# Fitting an antibody to a glutaredoxin domain

The antibody Fv studied here covers two neighboring loops and a helical patch on a glutaredoxin domain-containing protein from Candidatus Omnitrophica bacterium 4484_70.2. This surface mixes nonpolar side chains, charges and exposed backbone. Every structure and every effect on binding described below is computed rather than measured.

Target: MTNLKKDIYLKLMEEIILFSGEGCPACDEVKKHLKNPSRIKIVDVTKDEDYARLAFENDILAIPTVAIKTSDGIKKCELKFEGNTVKAKCGNKEIIL

Starting antibody: VH: QVQLQQSGAELVRPGTSVKVSCKASGYSFTFFYHEWIKQRPGQGLEWIGVIDPLNGKINYNEKFRVKATLTADKSSSTAYMQLSSLTSDDSAVYFCARGDLAYWGQGTLVTVSA VL: DIVMTQAAPSVPVTPGESVSISCRSSKSLLDSDGINYLFWFLQRPGQSPQVLIYRGSNRASGVPDRFSGSGSGTAFTLRISRVEAEDVGVYYCMQDIQLPKTFGSGTRLEIK

Residues are numbered sequentially along each chain. Initially, heavy-chain F31 and L54 rest on the helical patch, while heavy-chain Y33 lies between the loops carrying target M13 and S71. Heavy-chain D52 and light-chain R55 form salt bridges with target K69 and D72, respectively. Each mutant is compared with the baseline, the best design so far.

## Mutant 1

Heavy-chain S28G/F31V/L54I is predicted to stabilize the complex. V31 meets target G73, whereas the larger F31 lay against target L54 and N58. Heavy-chain I54 keeps its predecessor's contacts with target D50 and Y51 and adds target L54. Position 28 only grazes target E57, before and after. The nonpolar side chains may fit better together, though no single edit can be credited. This mutant becomes the baseline.

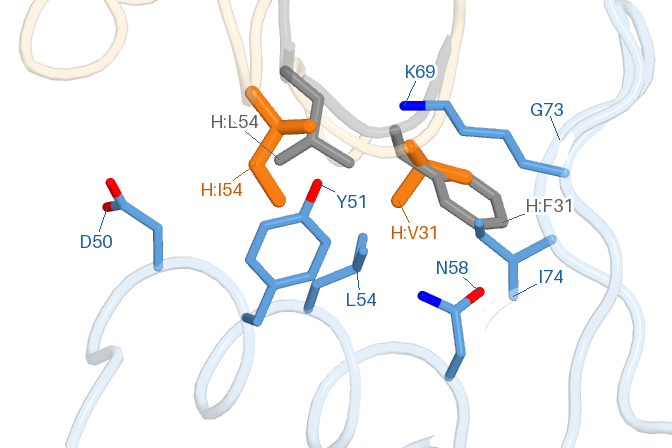
Heavy-chain F31V/L54I, with old side chains gray, new ones orange, and target residues, including Y51, L54 and G73, blue. The close-ups each come from a single predicted structure, whose polar contacts are dashed; only those that persist from model to model count as bonds in the text.

## Mutant 2

Heavy-chain Y33T/I54N with light-chain D31A is predicted to bind far worse. No reliable pose emerges, leaving only the old contacts as clues. Y33 bridged the two target loops, I54 covered the helical patch, and D31 paired with target K11. Disturbing all three together may remove too much support.

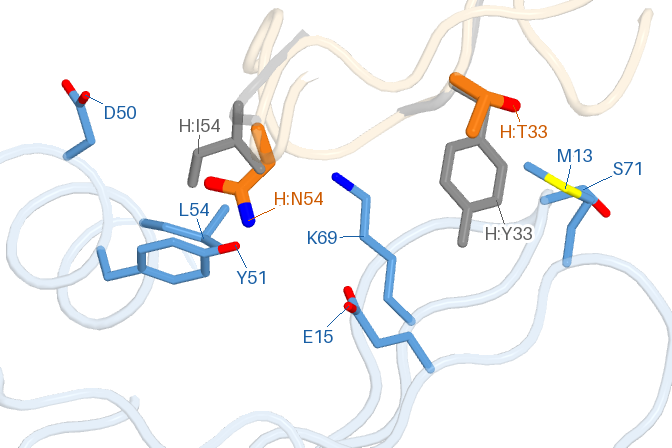
Heavy-chain Y33T/I54N overlaid on the baseline pose, near target M13, Y51 and K69.

## Mutant 3

Heavy-chain F32N/I54R with light-chain D96E is expected to be a much weaker binder, and its placement is uncertain. F32 had rested on target D72 and G73, while D96 had no consistent partner. Charged arginine may be a poor replacement for isoleucine against target Y51 and L54, but its effect is not isolated.

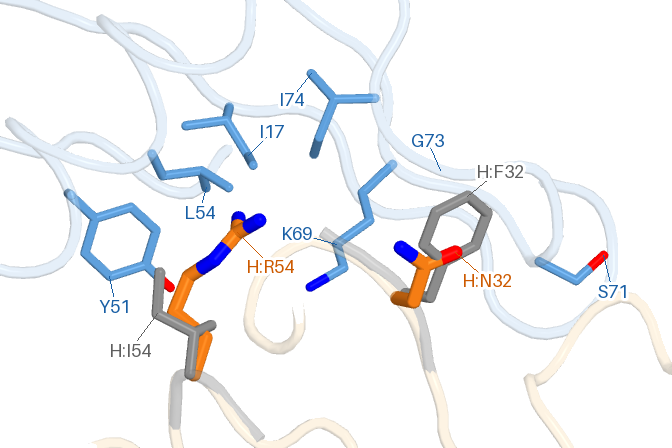
Heavy-chain F32N/I54R overlaid on the baseline pose, near target Y51, L54 and G73.

## Mutant 4

With heavy-chain T30I/V31N/F32Y, the antibody is predicted to bind better. I30 retains the backbone hydrogen bond to target K69 and adds packing against target R53 and L54. N31 trades contact with target G73 for a hydrogen bond to target N58, and Y32 sits much as phenylalanine did. Fuller engagement of the helix plausibly explains the gain, and all three edits carry forward.

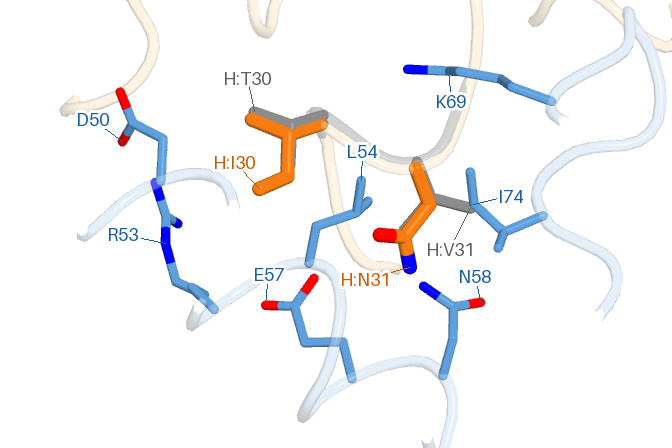
Heavy-chain T30I/V31N beside target R53, L54 and N58.

## Mutant 5

Heavy-chain Y32R/G99P/D100Y is predicted to destabilize the complex greatly. The mutant cannot be placed with confidence. In the baseline, Y32 covers target D72 and G73, G99 skims target S71, and D100 shares a backbone hydrogen bond with that serine. Replacing flexible glycine with proline could distort this loop, although the other edits may also contribute.

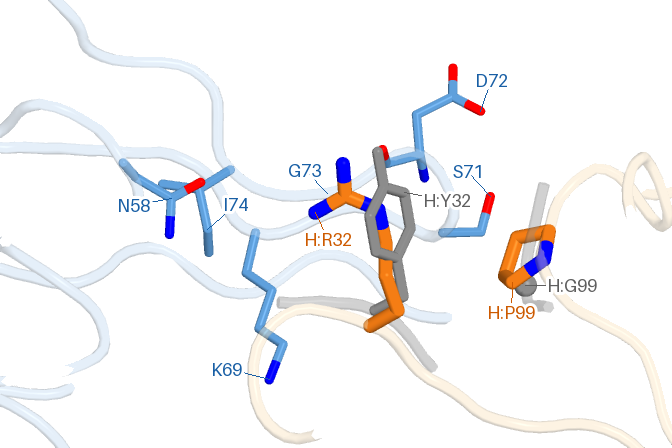
Heavy-chain Y32R/G99P with target S71, D72 and G73.

## Mutant 6

Heavy-chain Y32S/Y33F with light-chain D31S leaves predicted binding about the same, so the baseline stands. F33 preserves the ring's packing but loses the hydrogen bond to the target M13 backbone. Both new serines make only faint contact, while light-chain D96 gains a salt bridge and a hydrogen bond to target K11. Gains may offset losses, or the lost contacts may matter little.

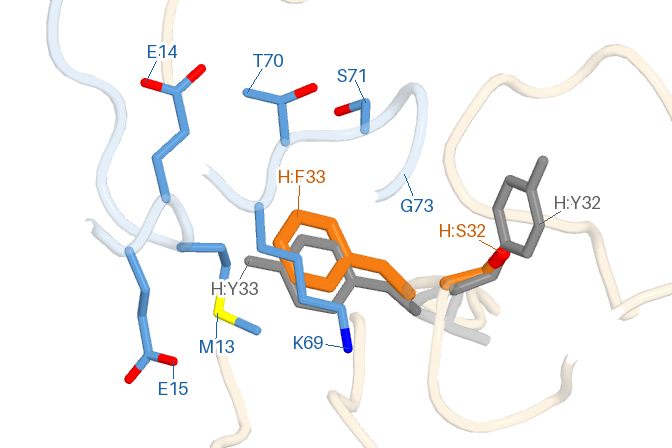
Heavy-chain Y32S/Y33F near target M13, K69 and G73.

## Mutant 7

A far weaker binder is expected from heavy-chain Y33N/D52Q with light-chain L99Y. N33 hydrogen-bonds to target K69 but no longer reaches target M13. Neutral Q52 touches that methionine but forfeits the salt bridge to K69, and heavy-chain I30 loses its bond to the same lysine. These losses apparently outweigh the closer packing of Y99 against target L12 and M13.

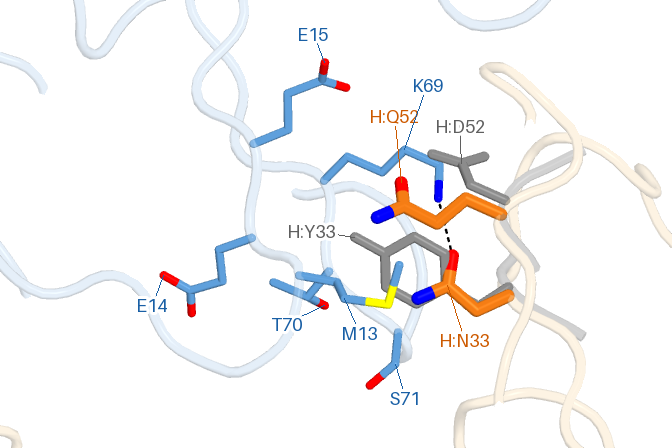
Heavy-chain Y33N/D52Q beside target M13, E15 and K69.

## Mutant 8

Light-chain L99Y alone is predicted to stabilize the complex. Leucine merely brushed target L12 and M13, whereas the larger tyrosine presses against both and hydrogen-bonds to the M13 backbone. Heavy-chain N55 also gains a hydrogen bond to target E15. The edit joins the baseline, and its success suggests that the heavy-chain pair in mutant 7 masked a useful change.

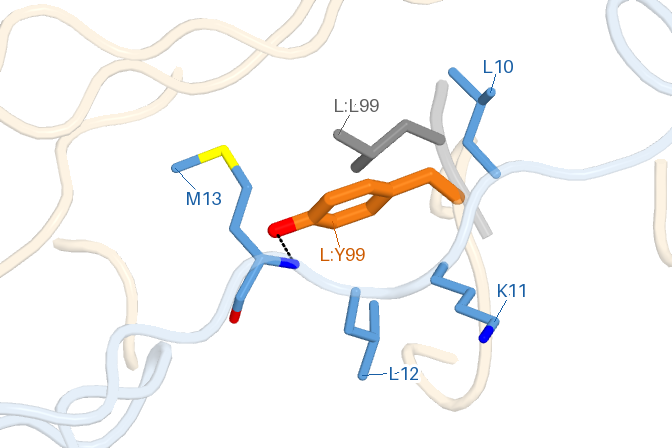
Light-chain L99Y alongside target L12 and M13.

## Mutant 9

Combining heavy-chain G99L with light-chain Q98M/Y99L gives much worse predicted binding, with no dependable pose. The reversion removes the tyrosine that lay against target L12 and M13, while G99 and Q98 had only glancing contacts. Both mutants replacing heavy-chain G99 fare badly, hinting at limited room near target S71, though neither tests it alone.

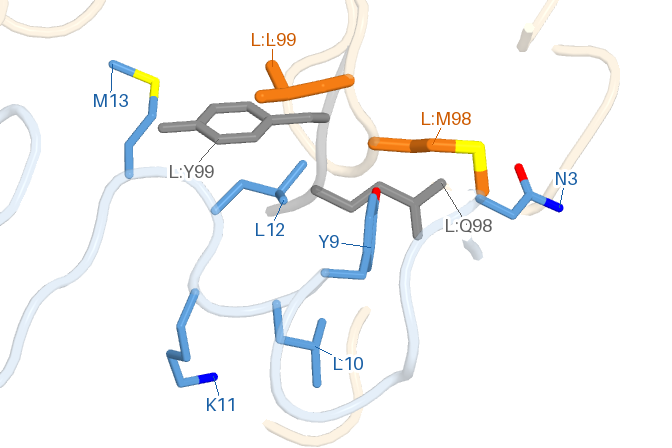
Light-chain Q98M/Y99L with target L10, L12 and M13.

## Mutant 10

Heavy-chain I54H/N55F with light-chain Y99V is predicted to destabilize the complex severely. H54 loses contact with target L54, and V99 meets target Y9 in place of L12 and M13. F55 exchanges the hydrogen bond to target E15 for packing against target I17, V43, Y51 and K69. These new contacts apparently cannot repay the loss of established ones.

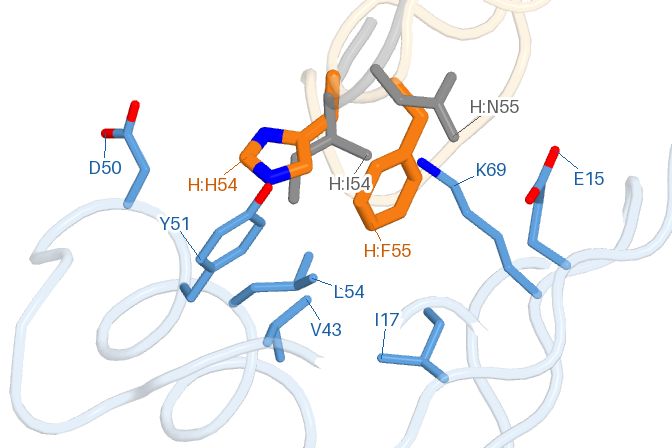
Heavy-chain I54H/N55F among target E15, I17, Y51 and L54.

## Mutant 11

Heavy-chain Y33T with light-chain D31E/R55S is expected to be a weaker binder. Of the tyrosine's target partners, T33 keeps only S71. S55 gives up the salt bridge to target D72, and light-chain position 31 has no persistent contact with either side chain. The missing ring, the missing charge or both could be responsible.

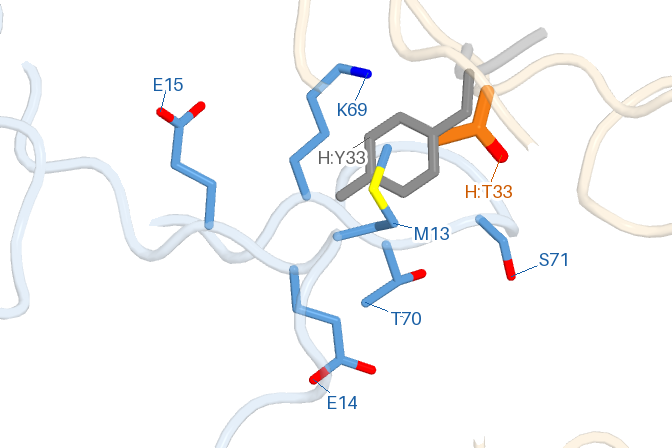
Heavy-chain Y33T near target M13, K69 and S71.

## Mutant 12

Heavy-chain I51Y makes no appreciable difference to predicted binding and is not kept. Either side chain scarcely reaches target M13, so the added bulk probably has little to act on. A new contact between heavy-chain N59 and target L12 brings no evident benefit.

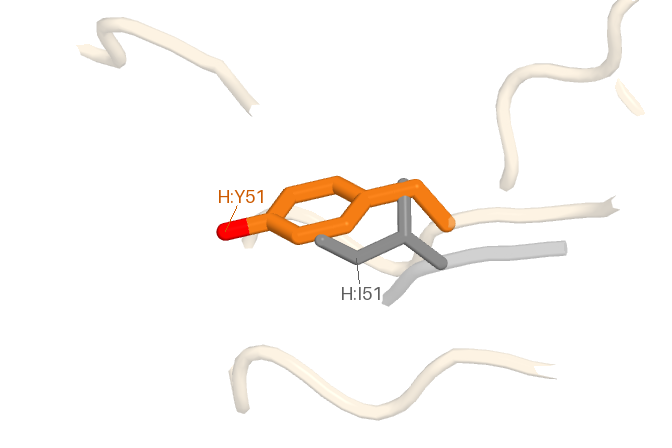
Heavy-chain I51Y, with no target residue close enough to draw.

## Mutant 13

Heavy-chain Y33F with light-chain I97L/Y99L is predicted to bind about as well as the baseline, which stays. F33 again keeps the ring's packing without its hydrogen bonds. L97 remains marginal, and L99 contacts target L12 but not M13. Mutant 8 suggests that losing light-chain Y99 should cost something, and the contacts do not explain why no cost appears.

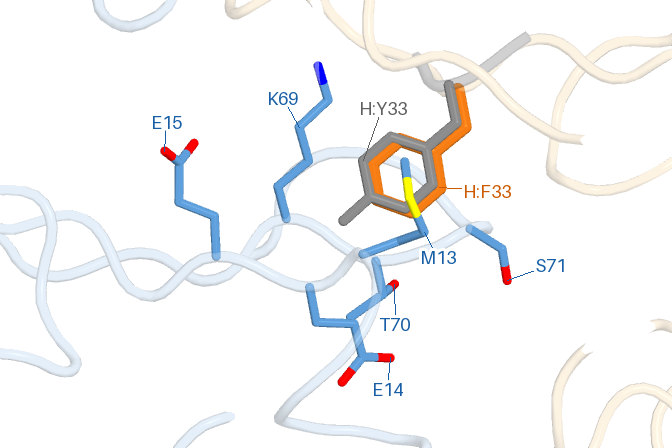
Heavy-chain Y33F beside target M13, K69 and T70.

## Mutant 14

On its own, heavy-chain Y33S is predicted to bind worse. Serine hydrogen-bonds to the target S71 backbone but loses target M13, K69 and T70, and heavy-chain D100 loses its backbone bond to S71. Since both phenylalanine mutants hold level and every mutant with a smaller residue here declines, the ring appears to matter more than the hydroxyl.

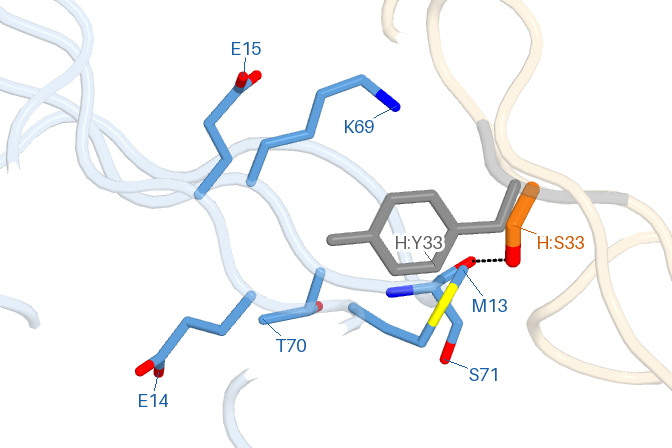
Heavy-chain Y33S with target M13, T70 and S71.

## Mutant 15

Heavy-chain N31T/I54L is expected to yield a stronger binder. T31 keeps the hydrogen bond to target N58 and exchanges contacts with target L54 and E57 for one with G73. Heavy-chain L54, the starting residue restored, holds the helical patch and also reaches target K69. Heavy-chain D52 no longer sits close to target E15, perhaps easing repulsion between the acids. Both edits are kept, though their contributions cannot be separated.

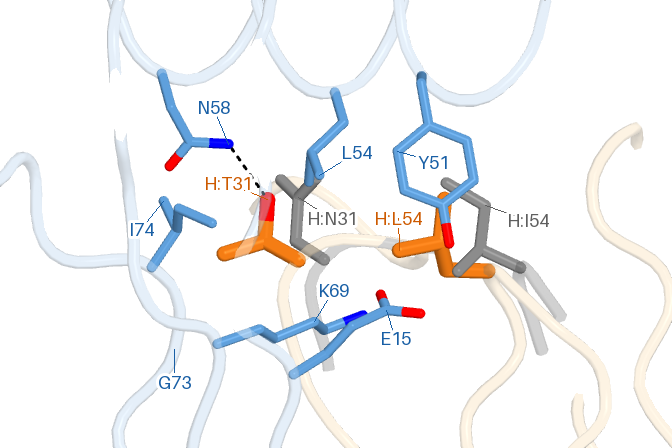
Heavy-chain N31T/I54L near target Y51, N58, K69 and G73.

## What this target wants from a binder

Mutant 15 is the best design overall and is predicted to bind far better than the starting antibody. Its net edits are heavy-chain S28G/T30I/F31T/F32Y and light-chain L99Y.

Final antibody: VH: QVQLQQSGAELVRPGTSVKVSCKASGYGFITYYHEWIKQRPGQGLEWIGVIDPLNGKINYNEKFRVKATLTADKSSSTAYMQLSSLTSDDSAVYFCARGDLAYWGQGTLVTVSA VL: DIVMTQAAPSVPVTPGESVSISCRSSKSLLDSDGINYLFWFLQRPGQSPQVLIYRGSNRASGVPDRFSGSGSGTAFTLRISRVEAEDVGVYYCMQDIQYPKTFGSGTRLEIK

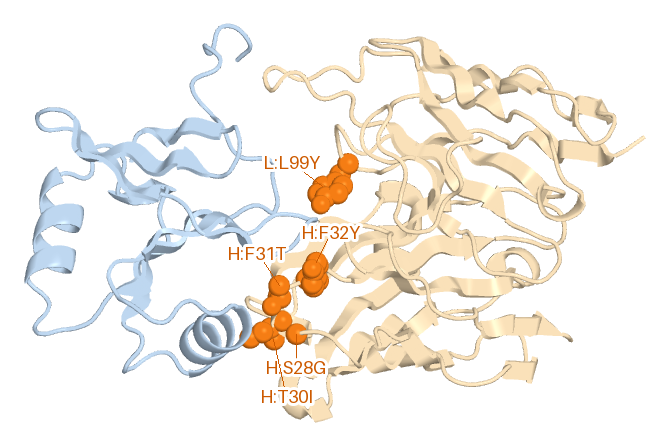
The final complex, with the target pale blue, the antibody pale orange and side chains that differ from the start as orange spheres.

Between the target loops, the predictions favor an aromatic ring at heavy-chain 33, spanning target M13 and K69 through S71. They also favor tyrosine at light-chain 99 against target L12 and M13, although leucine is tolerated in one combination. Along the helix, the preferred combinations place isoleucine at heavy-chain 30, a small hydrogen-bonding partner for target N58 at heavy-chain 31, and leucine or isoleucine at heavy-chain 54.

The best design also preserves salt bridges from heavy-chain D52 and K74 and light-chain R55 to target K69, D50 and D72, respectively, along with the backbone bond from heavy-chain D100 to target S71.

The predictions argue most clearly against a small polar residue at heavy-chain 33. On the less certain evidence of combined edits, they also discourage polar or charged residues at heavy-chain 54, replacing heavy-chain G99, and removing the charges that pair with target K69 and D72.